Side-chain swaps in a minibinder against the kinase BtrW

A helical arginine stood out at the binding site on the serine/threonine-protein kinase BtrW, from unclassified Candidatus Omnitrophota. In the starting complex it met three binder side chains at once, resting against an asparagine, pairing with an aspartate and lying close to another arginine. The binder, 64 residues long, addressed the site with two helices. All structures and effects on binding described here came from structure prediction, and none was measured in a laboratory.

Target sequence: MEKVFELESNAEILIDLRKDLRDLLRQAGWDGKSMDKIVLSVDEALTNVIRHAYAGVRGPIRLTFRDSEEKTEITIEDHGKKFDPTLVPEPKLPREEPGGLGVHLIRTIMDELIYDKNFLEGNRLRMIKRKPRK

Starting binder: VPPGERTFAQALAVYKRGLAALEYEAFVINPGMTKDEYNEKYNAVRDKNIEDLAEALLRDLAEQ

Co-folded model of the target and the binder:
Amino acid sequence: MEKVFELESNAEILIDLRKDLRDLLRQAGWDGKSMDKIVLSVDEALTNVIRHAYAGVRGPIRLTFRDSEEKTEITIEDHGKKFDPTLVPEPKLPREEPGGLGVHLIRTIMDELIYDKNFLEGNRLRMIKRKPRK
Amino acid sequence: VPPGERTFAQALAVYKRGLAALEYEAFVINPGMTKDEYNEKYNAVRDKNIEDLAEALLRDLAEQ
Repeated sequence: MEKVFELESNAEILIDLRKDLRDLLRQAGWDGKSMDKIVLSVDEALTNVIRHAYAGVRGPIRLTFRDSEEKTEITIEDHGKKFDPTLVPEPKLPREEPGGLGVHLIRTIMDELIYDKNFLEGNRLRMIKRKPRK
Repeated sequence: VPPGERTFAQALAVYKRGLAALEYEAFVINPGMTKDEYNEKYNAVRDKNIEDLAEALLRDLAEQ
């Protein structure tokens, strides 16, 4: 199953997107605790696009939700400045600087983060959460 | 519950309340709020909660 969202780089998009993502994640068979964590990961990934890739300039974002029996995959594409979150160092807690904590949350929640270095138009980040085996 | 002692569910509830308060401000109290102003306020809510969420998540994983 696949669903594509065409979004703008402003935080207001998160309001309706969270509702739609929760519905898709529930249909994918995730429990409420897992859905909360995955939605938080998407929030943080989109916040990175808004704050860093576009840095206050409006631009398009494409979010693709893909679901199978093995995994849920969320791909976020933008046309902003290159920002590879997989290069962000792991922060030391407590008393860390605010930067990098969002990426740390994503890395902690998701099983895989894949940044496509060959996506020339901007950034493409794939976030994968694996489903428990039957 | 102090921030350093919250569960992930408690930390998330605090964050969600902050987001809900911002939505009420943007759509009820000040419907003229610009997208840039909304972004700044969203970032403030997020930045206020991110450390508590990160620490609570790590405690949750250590207990599994």

Each trial made one swap in the parent, meaning the best design up to that point, and was judged against it.

Trial 1. L12P replaced a leucine in the binder's first helix that lay against target D36. The edited binder was predicted to bind far less strongly, and it could not be placed on the target reliably. Proline lacks a backbone amide hydrogen and probably disrupted the helix.

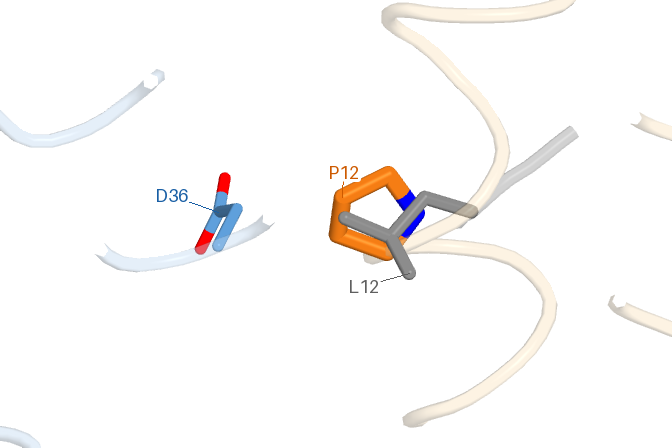
L12P, overlaid on the parent's pose near target D36, with the old side chain gray, the new one orange and the target residue blue. Throughout, dashed lines are the polar contacts of just the one model drawn; the text goes by what most predictions agree on, which may be fewer bonds.

Trial 2. L57E changed a second-helix leucine that touched target K37, L105, T108 and I109. Checked in silico, it looked like a large downgrade. No dependable binding arrangement emerged, plausibly because a carboxylate is costly to bury in such a nonpolar patch.

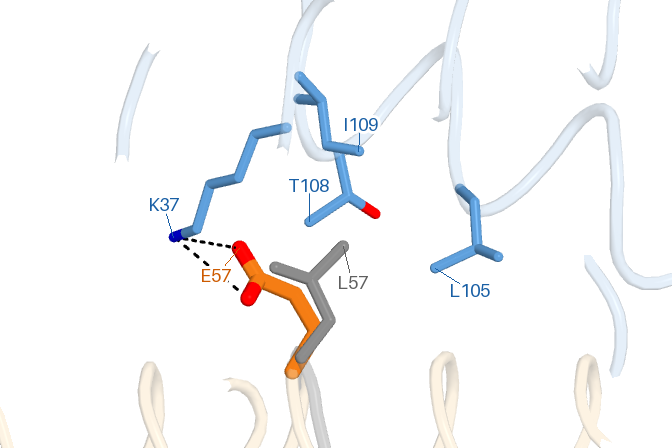
L57E with target K37, L105, T108 and I109.

Trial 3. F8Y added a hydroxyl to a first-helix ring that rested on target K37 and L40. There was reason to expect much weaker binding. The binder's placement became uncertain, so the cause could only be guessed: the hydroxyl may have lacked room or a polar partner.

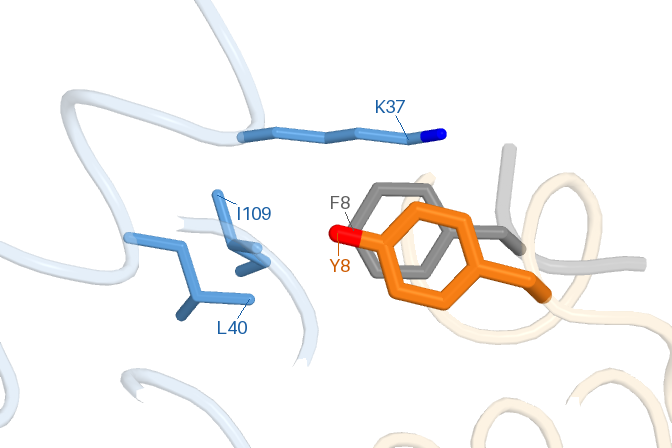
F8Y with target K37, L40 and I109.

Trial 4. N39T altered a second-helix asparagine that contacted target N10 and hydrogen-bonded to the backbone of target A11. The swap appeared to improve predicted binding, and the variant became the parent. Threonine kept the hydrogen bond and also packed against A11, while binder K35 and E55 gained contacts with target N10 and P94, respectively. Its methyl group probably suited the small, nonpolar alanine.

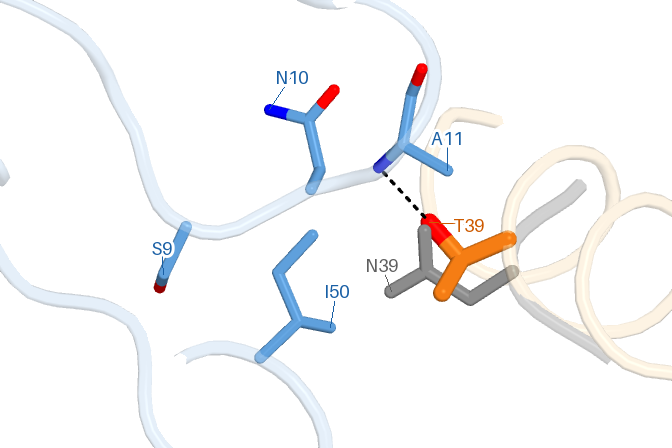
N39T with target S9, N10, A11 and I50.

Trial 5. Y42N exchanged a second-helix tyrosine that covered target A11, L14 and T47 and hydrogen-bonded to the last. In the modelled complex this was an affinity-reducing change. Asparagine reached only A11, and although binder R46 now touched target T47, that apparently did not make up for the ring's broad surface.

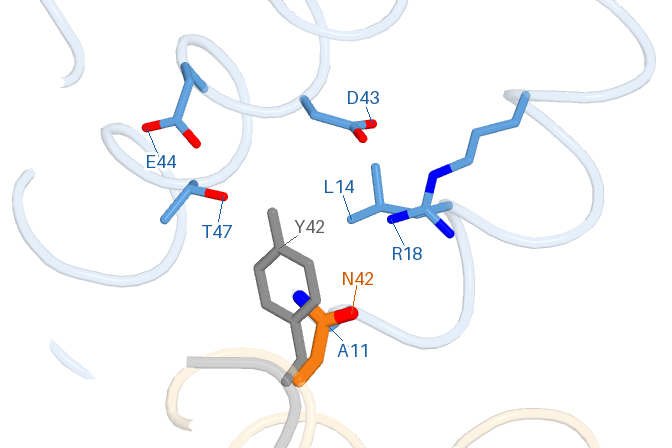
Y42N with target A11, L14, R18, D43, E44 and T47.

Trial 6. E23M replaced a first-helix glutamate lying against target I15. With this swap, the binder was expected to bind far less strongly. Methionine still touched I15, but binder E51 lost a hydrogen bond to the backbone of target R95, and binder E55 left target P94. These distant losses suggested a shift in seating, which the local contact did not explain.

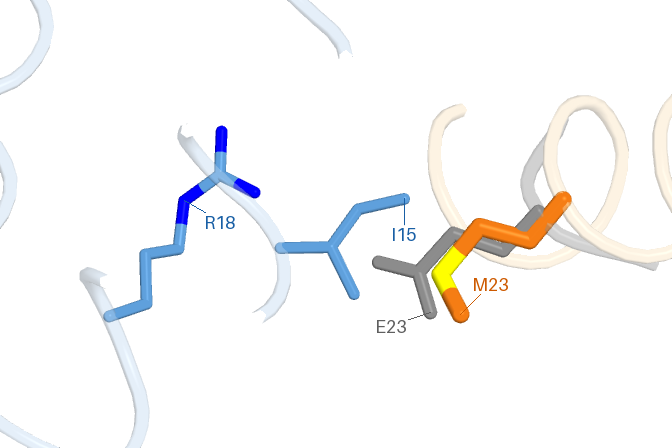
E23M with target I15 and R18.

Trial 7. Y38W enlarged a second-helix ring that sat on target A11, E12 and I15. By computation, it looked like a severe downgrade. Tryptophan met the same three residues, but binder T39 lost its hydrogen bond, and binder K35 and Y42 lost their packing against target N10 and T47, respectively. The bulkier indole may have pushed its neighbours out of position.

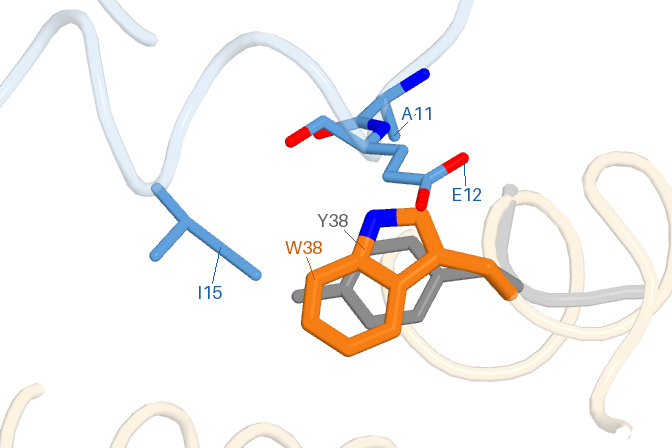
Y38W with target A11, E12 and I15.

Trial 8. D36N neutralized an aspartate in the binder's second helix that formed a salt bridge with target R58. Binding was expected to be neither stronger nor weaker, and the parent was retained. Asparagine made no lasting target contact, suggesting that the bridge had contributed little, as is common for ion pairs exposed to water.

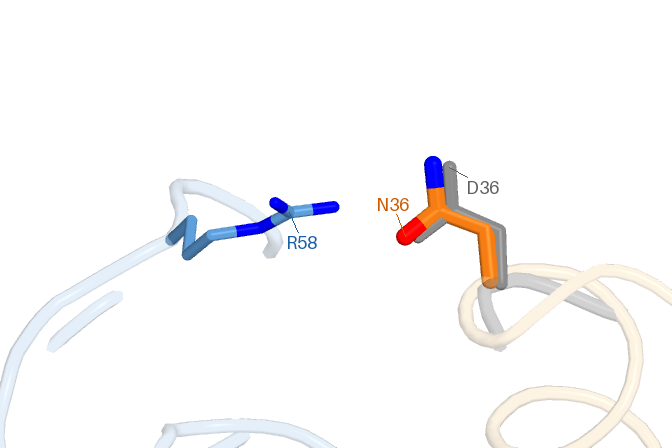
Binder swap D36N with target R58.

Trial 9. K16Q replaced a first-helix lysine that paired with target D36 while lying near the like-charged target R22. It appeared to have no real effect on predicted binding and was not kept. Glutamine only grazed both residues, and binder E55 lost contact with target P94. Removing an attraction and a repulsion together may have left the balance unchanged.

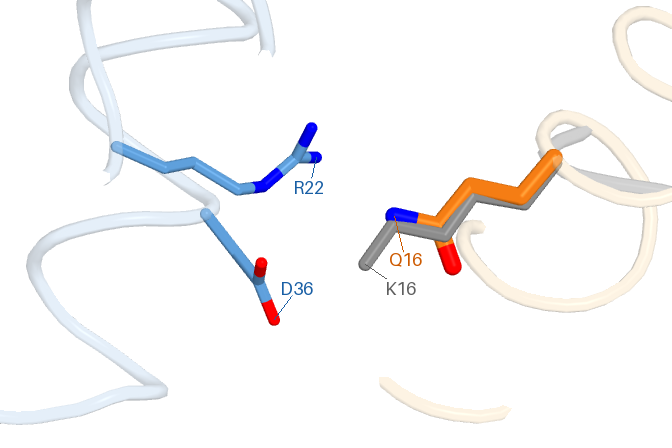
K16Q with target R22 and D36.

Trial 10. N43E introduced an acid in the second helix, where asparagine had rested against target R51, the arginine with three binder neighbours. The change was computed to be affinity-neutral, so the parent stood. Glutamate kept the packing and added a salt bridge to R51. Binder D47 already paired with that arginine, which perhaps left little for a second acid to gain.

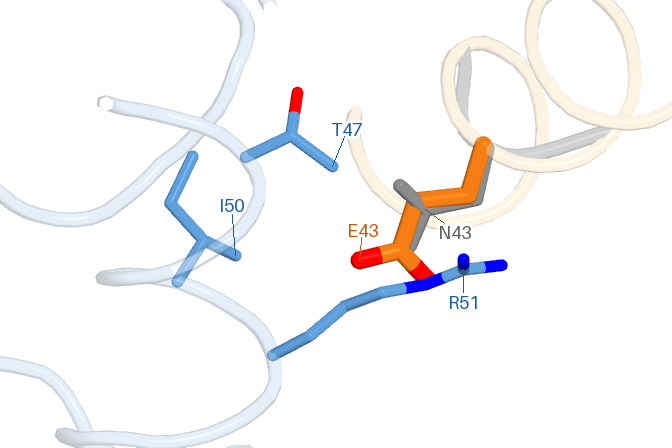
N43E with target T47, I50 and R51.

Trial 11. N43F put an aromatic ring in place of the same asparagine beside target R51. So edited, the binder was predicted to bind more strongly, and N39T/N43F became the parent. Phenylalanine spread across target T47, I50 and R51, and binder Y15 gained a hydrogen bond to target D43. Set beside the glutamate result, this suggested that covering nonpolar surface mattered more here than adding charge.

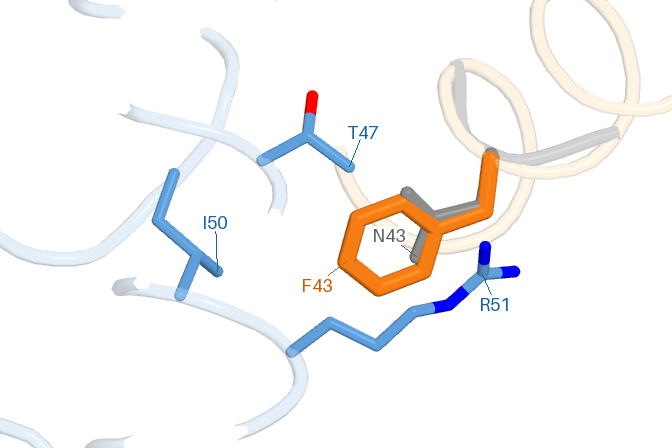
N43F with target T47, I50 and R51.

Trial 12. E23M was made again, now in the N39T/N43F parent, whose glutamate still touched target I15. In silico, it looked like a downgrade. Methionine preserved that contact, but the hydrogen bond from binder Y15 to target D43 disappeared. Glutamate's charge may have been useful near target R18, although no salt bridge was seen to support this reading.

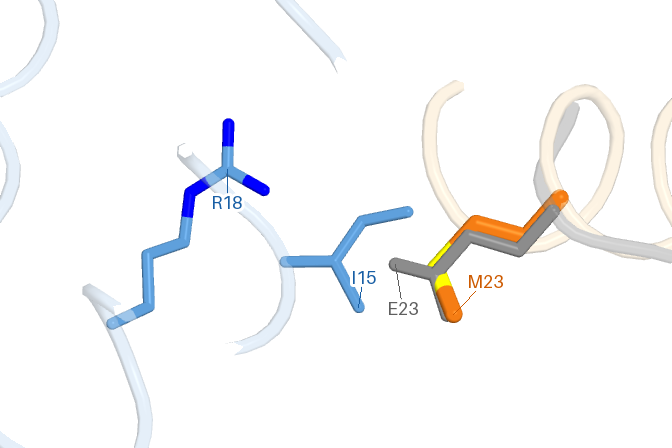
E23M in the N39T/N43F parent, with target I15 and R18.

Trial 13. E55D shortened a second-helix acid that leaned on L93 and P94 in a target loop. There was reason to expect much the same binding, and the swap was not carried forward. Aspartate traded those contacts for a salt bridge with target R95, while binder Y42 stopped packing against target T47. The gain and losses presumably offset each other.

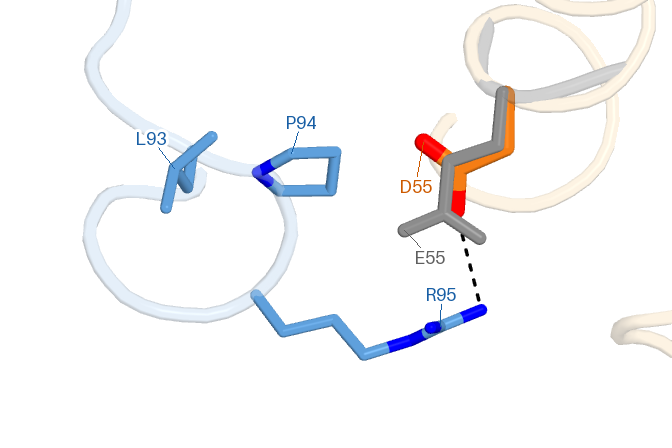
E55D with target L93, P94 and R95.

Trial 14. Y42F removed the hydroxyl from the tyrosine that touched target A11, L14 and T47 and hydrogen-bonded to T47. Modelled binding appeared essentially unaffected, and the parent kept its tyrosine. Phenylalanine retained A11 and L14 but gave up T47. Since asparagine had fared worse here, the ring seemed more important than the hydrogen bond.

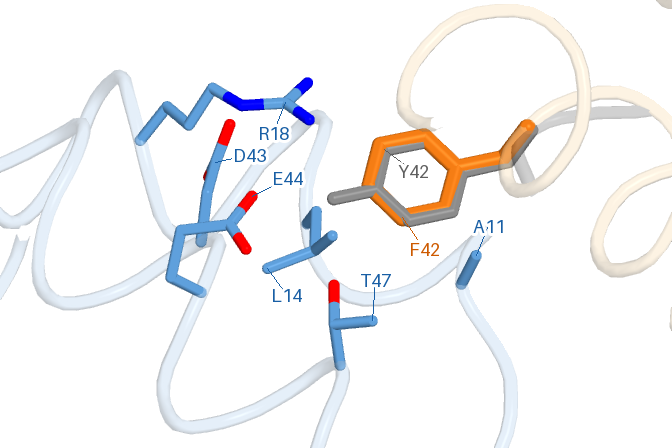
Y42F with target A11, L14, R18, D43, E44 and T47.

Trial 15. L19A trimmed a first-helix leucine that only brushed target R18. For the predicted complex, this was an affinity-reducing change. Alanine had no persistent target contact. Binder Y15 and Y42 lost their hydrogen bonds to target D43 and T47, respectively, with Y42 bonding to R18 instead, and binder Y38 left target I15. Binder L57 gained contact with target K37, while binder K35 approached the like-charged target R58. The leucine had probably braced the surrounding aromatic side chains.

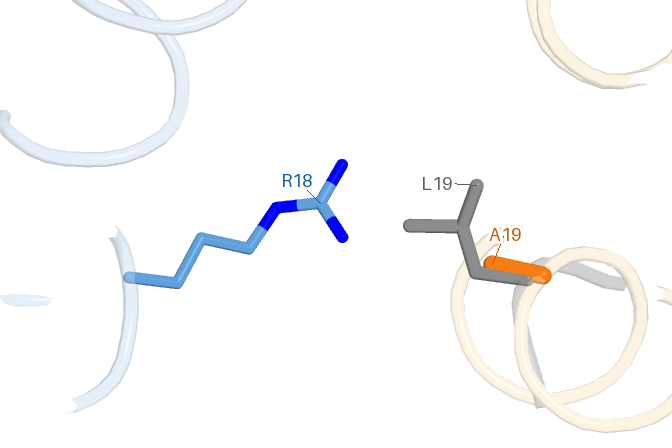
L19A with target R18.

Trial 16. Y38F took the hydroxyl from the ring lying on target A11, E12 and I15. The resulting binder was predicted to bind less strongly. Phenylalanine kept all three contacts and binder K35 reached target E12, but binder Y42 left target T47 for a hydrogen bond with target R18, and binder L53 lost target L40. The hydroxyl may have helped set the binder's position, although its own contacts did not show how.

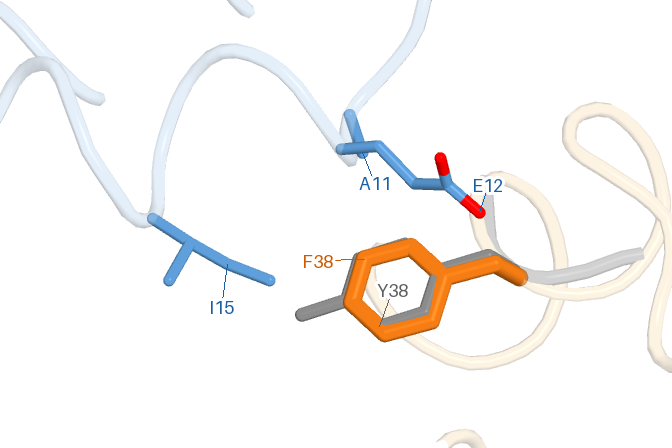
Y38F with target A11, E12 and I15.

Trial 17. A54L enlarged a second-helix alanine whose only partner was target L105. Checked computationally, it looked like an upgrade and was kept. Leucine reached target L93, L101, H104 and L105, and binder I50 gained target G102. Filling this largely hydrophobic recess apparently outweighed two losses: binder L57's contact with target L105 and binder D60's salt bridge with target K37.

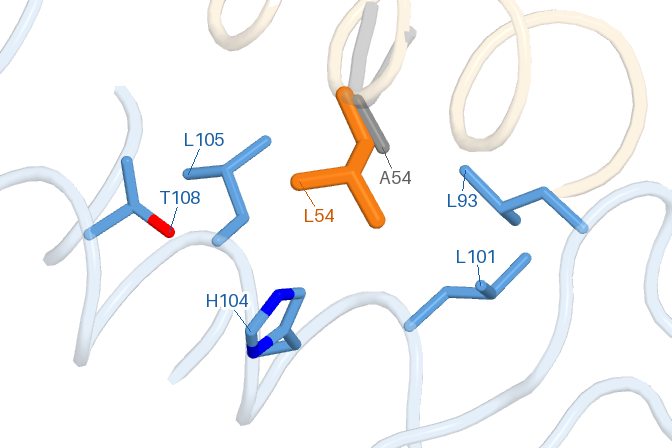
A54L with target L93, L101, H104, L105 and T108.

The best design overall was N39T/N43F/A54L. It was predicted to be far better than the starting binder, and its interface was modelled with confidence.

Final binder: VPPGERTFAQALAVYKRGLAALEYEAFVINPGMTKDEYTEKYFAVRDKNIEDLLEALLRDLAEQ

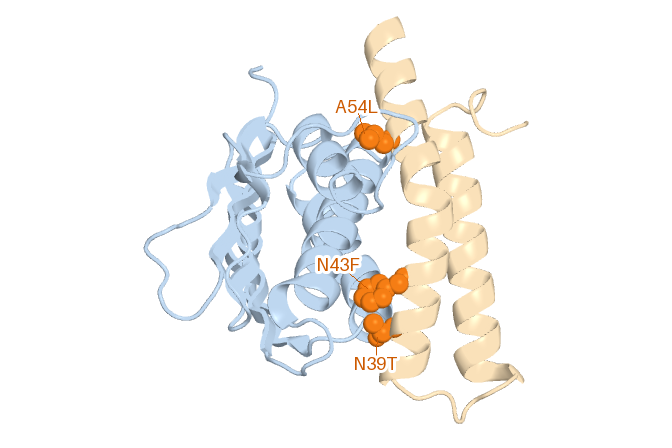
The final complex, with the target pale blue, the binder pale orange and the N39T/N43F/A54L side chains as orange spheres.

Taken together, the predictions favored fuller nonpolar packing along the binder's second helix: threonine at 39 against target A11, phenylalanine at 43 across target T47, I50 and R51, and leucine at 54 among target L93, L101, H104 and L105. They also favored keeping binder F8, Y38 and L57, an aromatic ring at 42, the apparently supporting L19, and glutamate over methionine at 23. Salt bridges made or removed at binder positions 16, 36, 43 and 55 mattered little. The changes to avoid, by the same predictions, were proline at helical position 12, an acid at 57, small side chains at 19 or 42, and even the conservative aromatic swaps F8Y, Y38F and Y38W.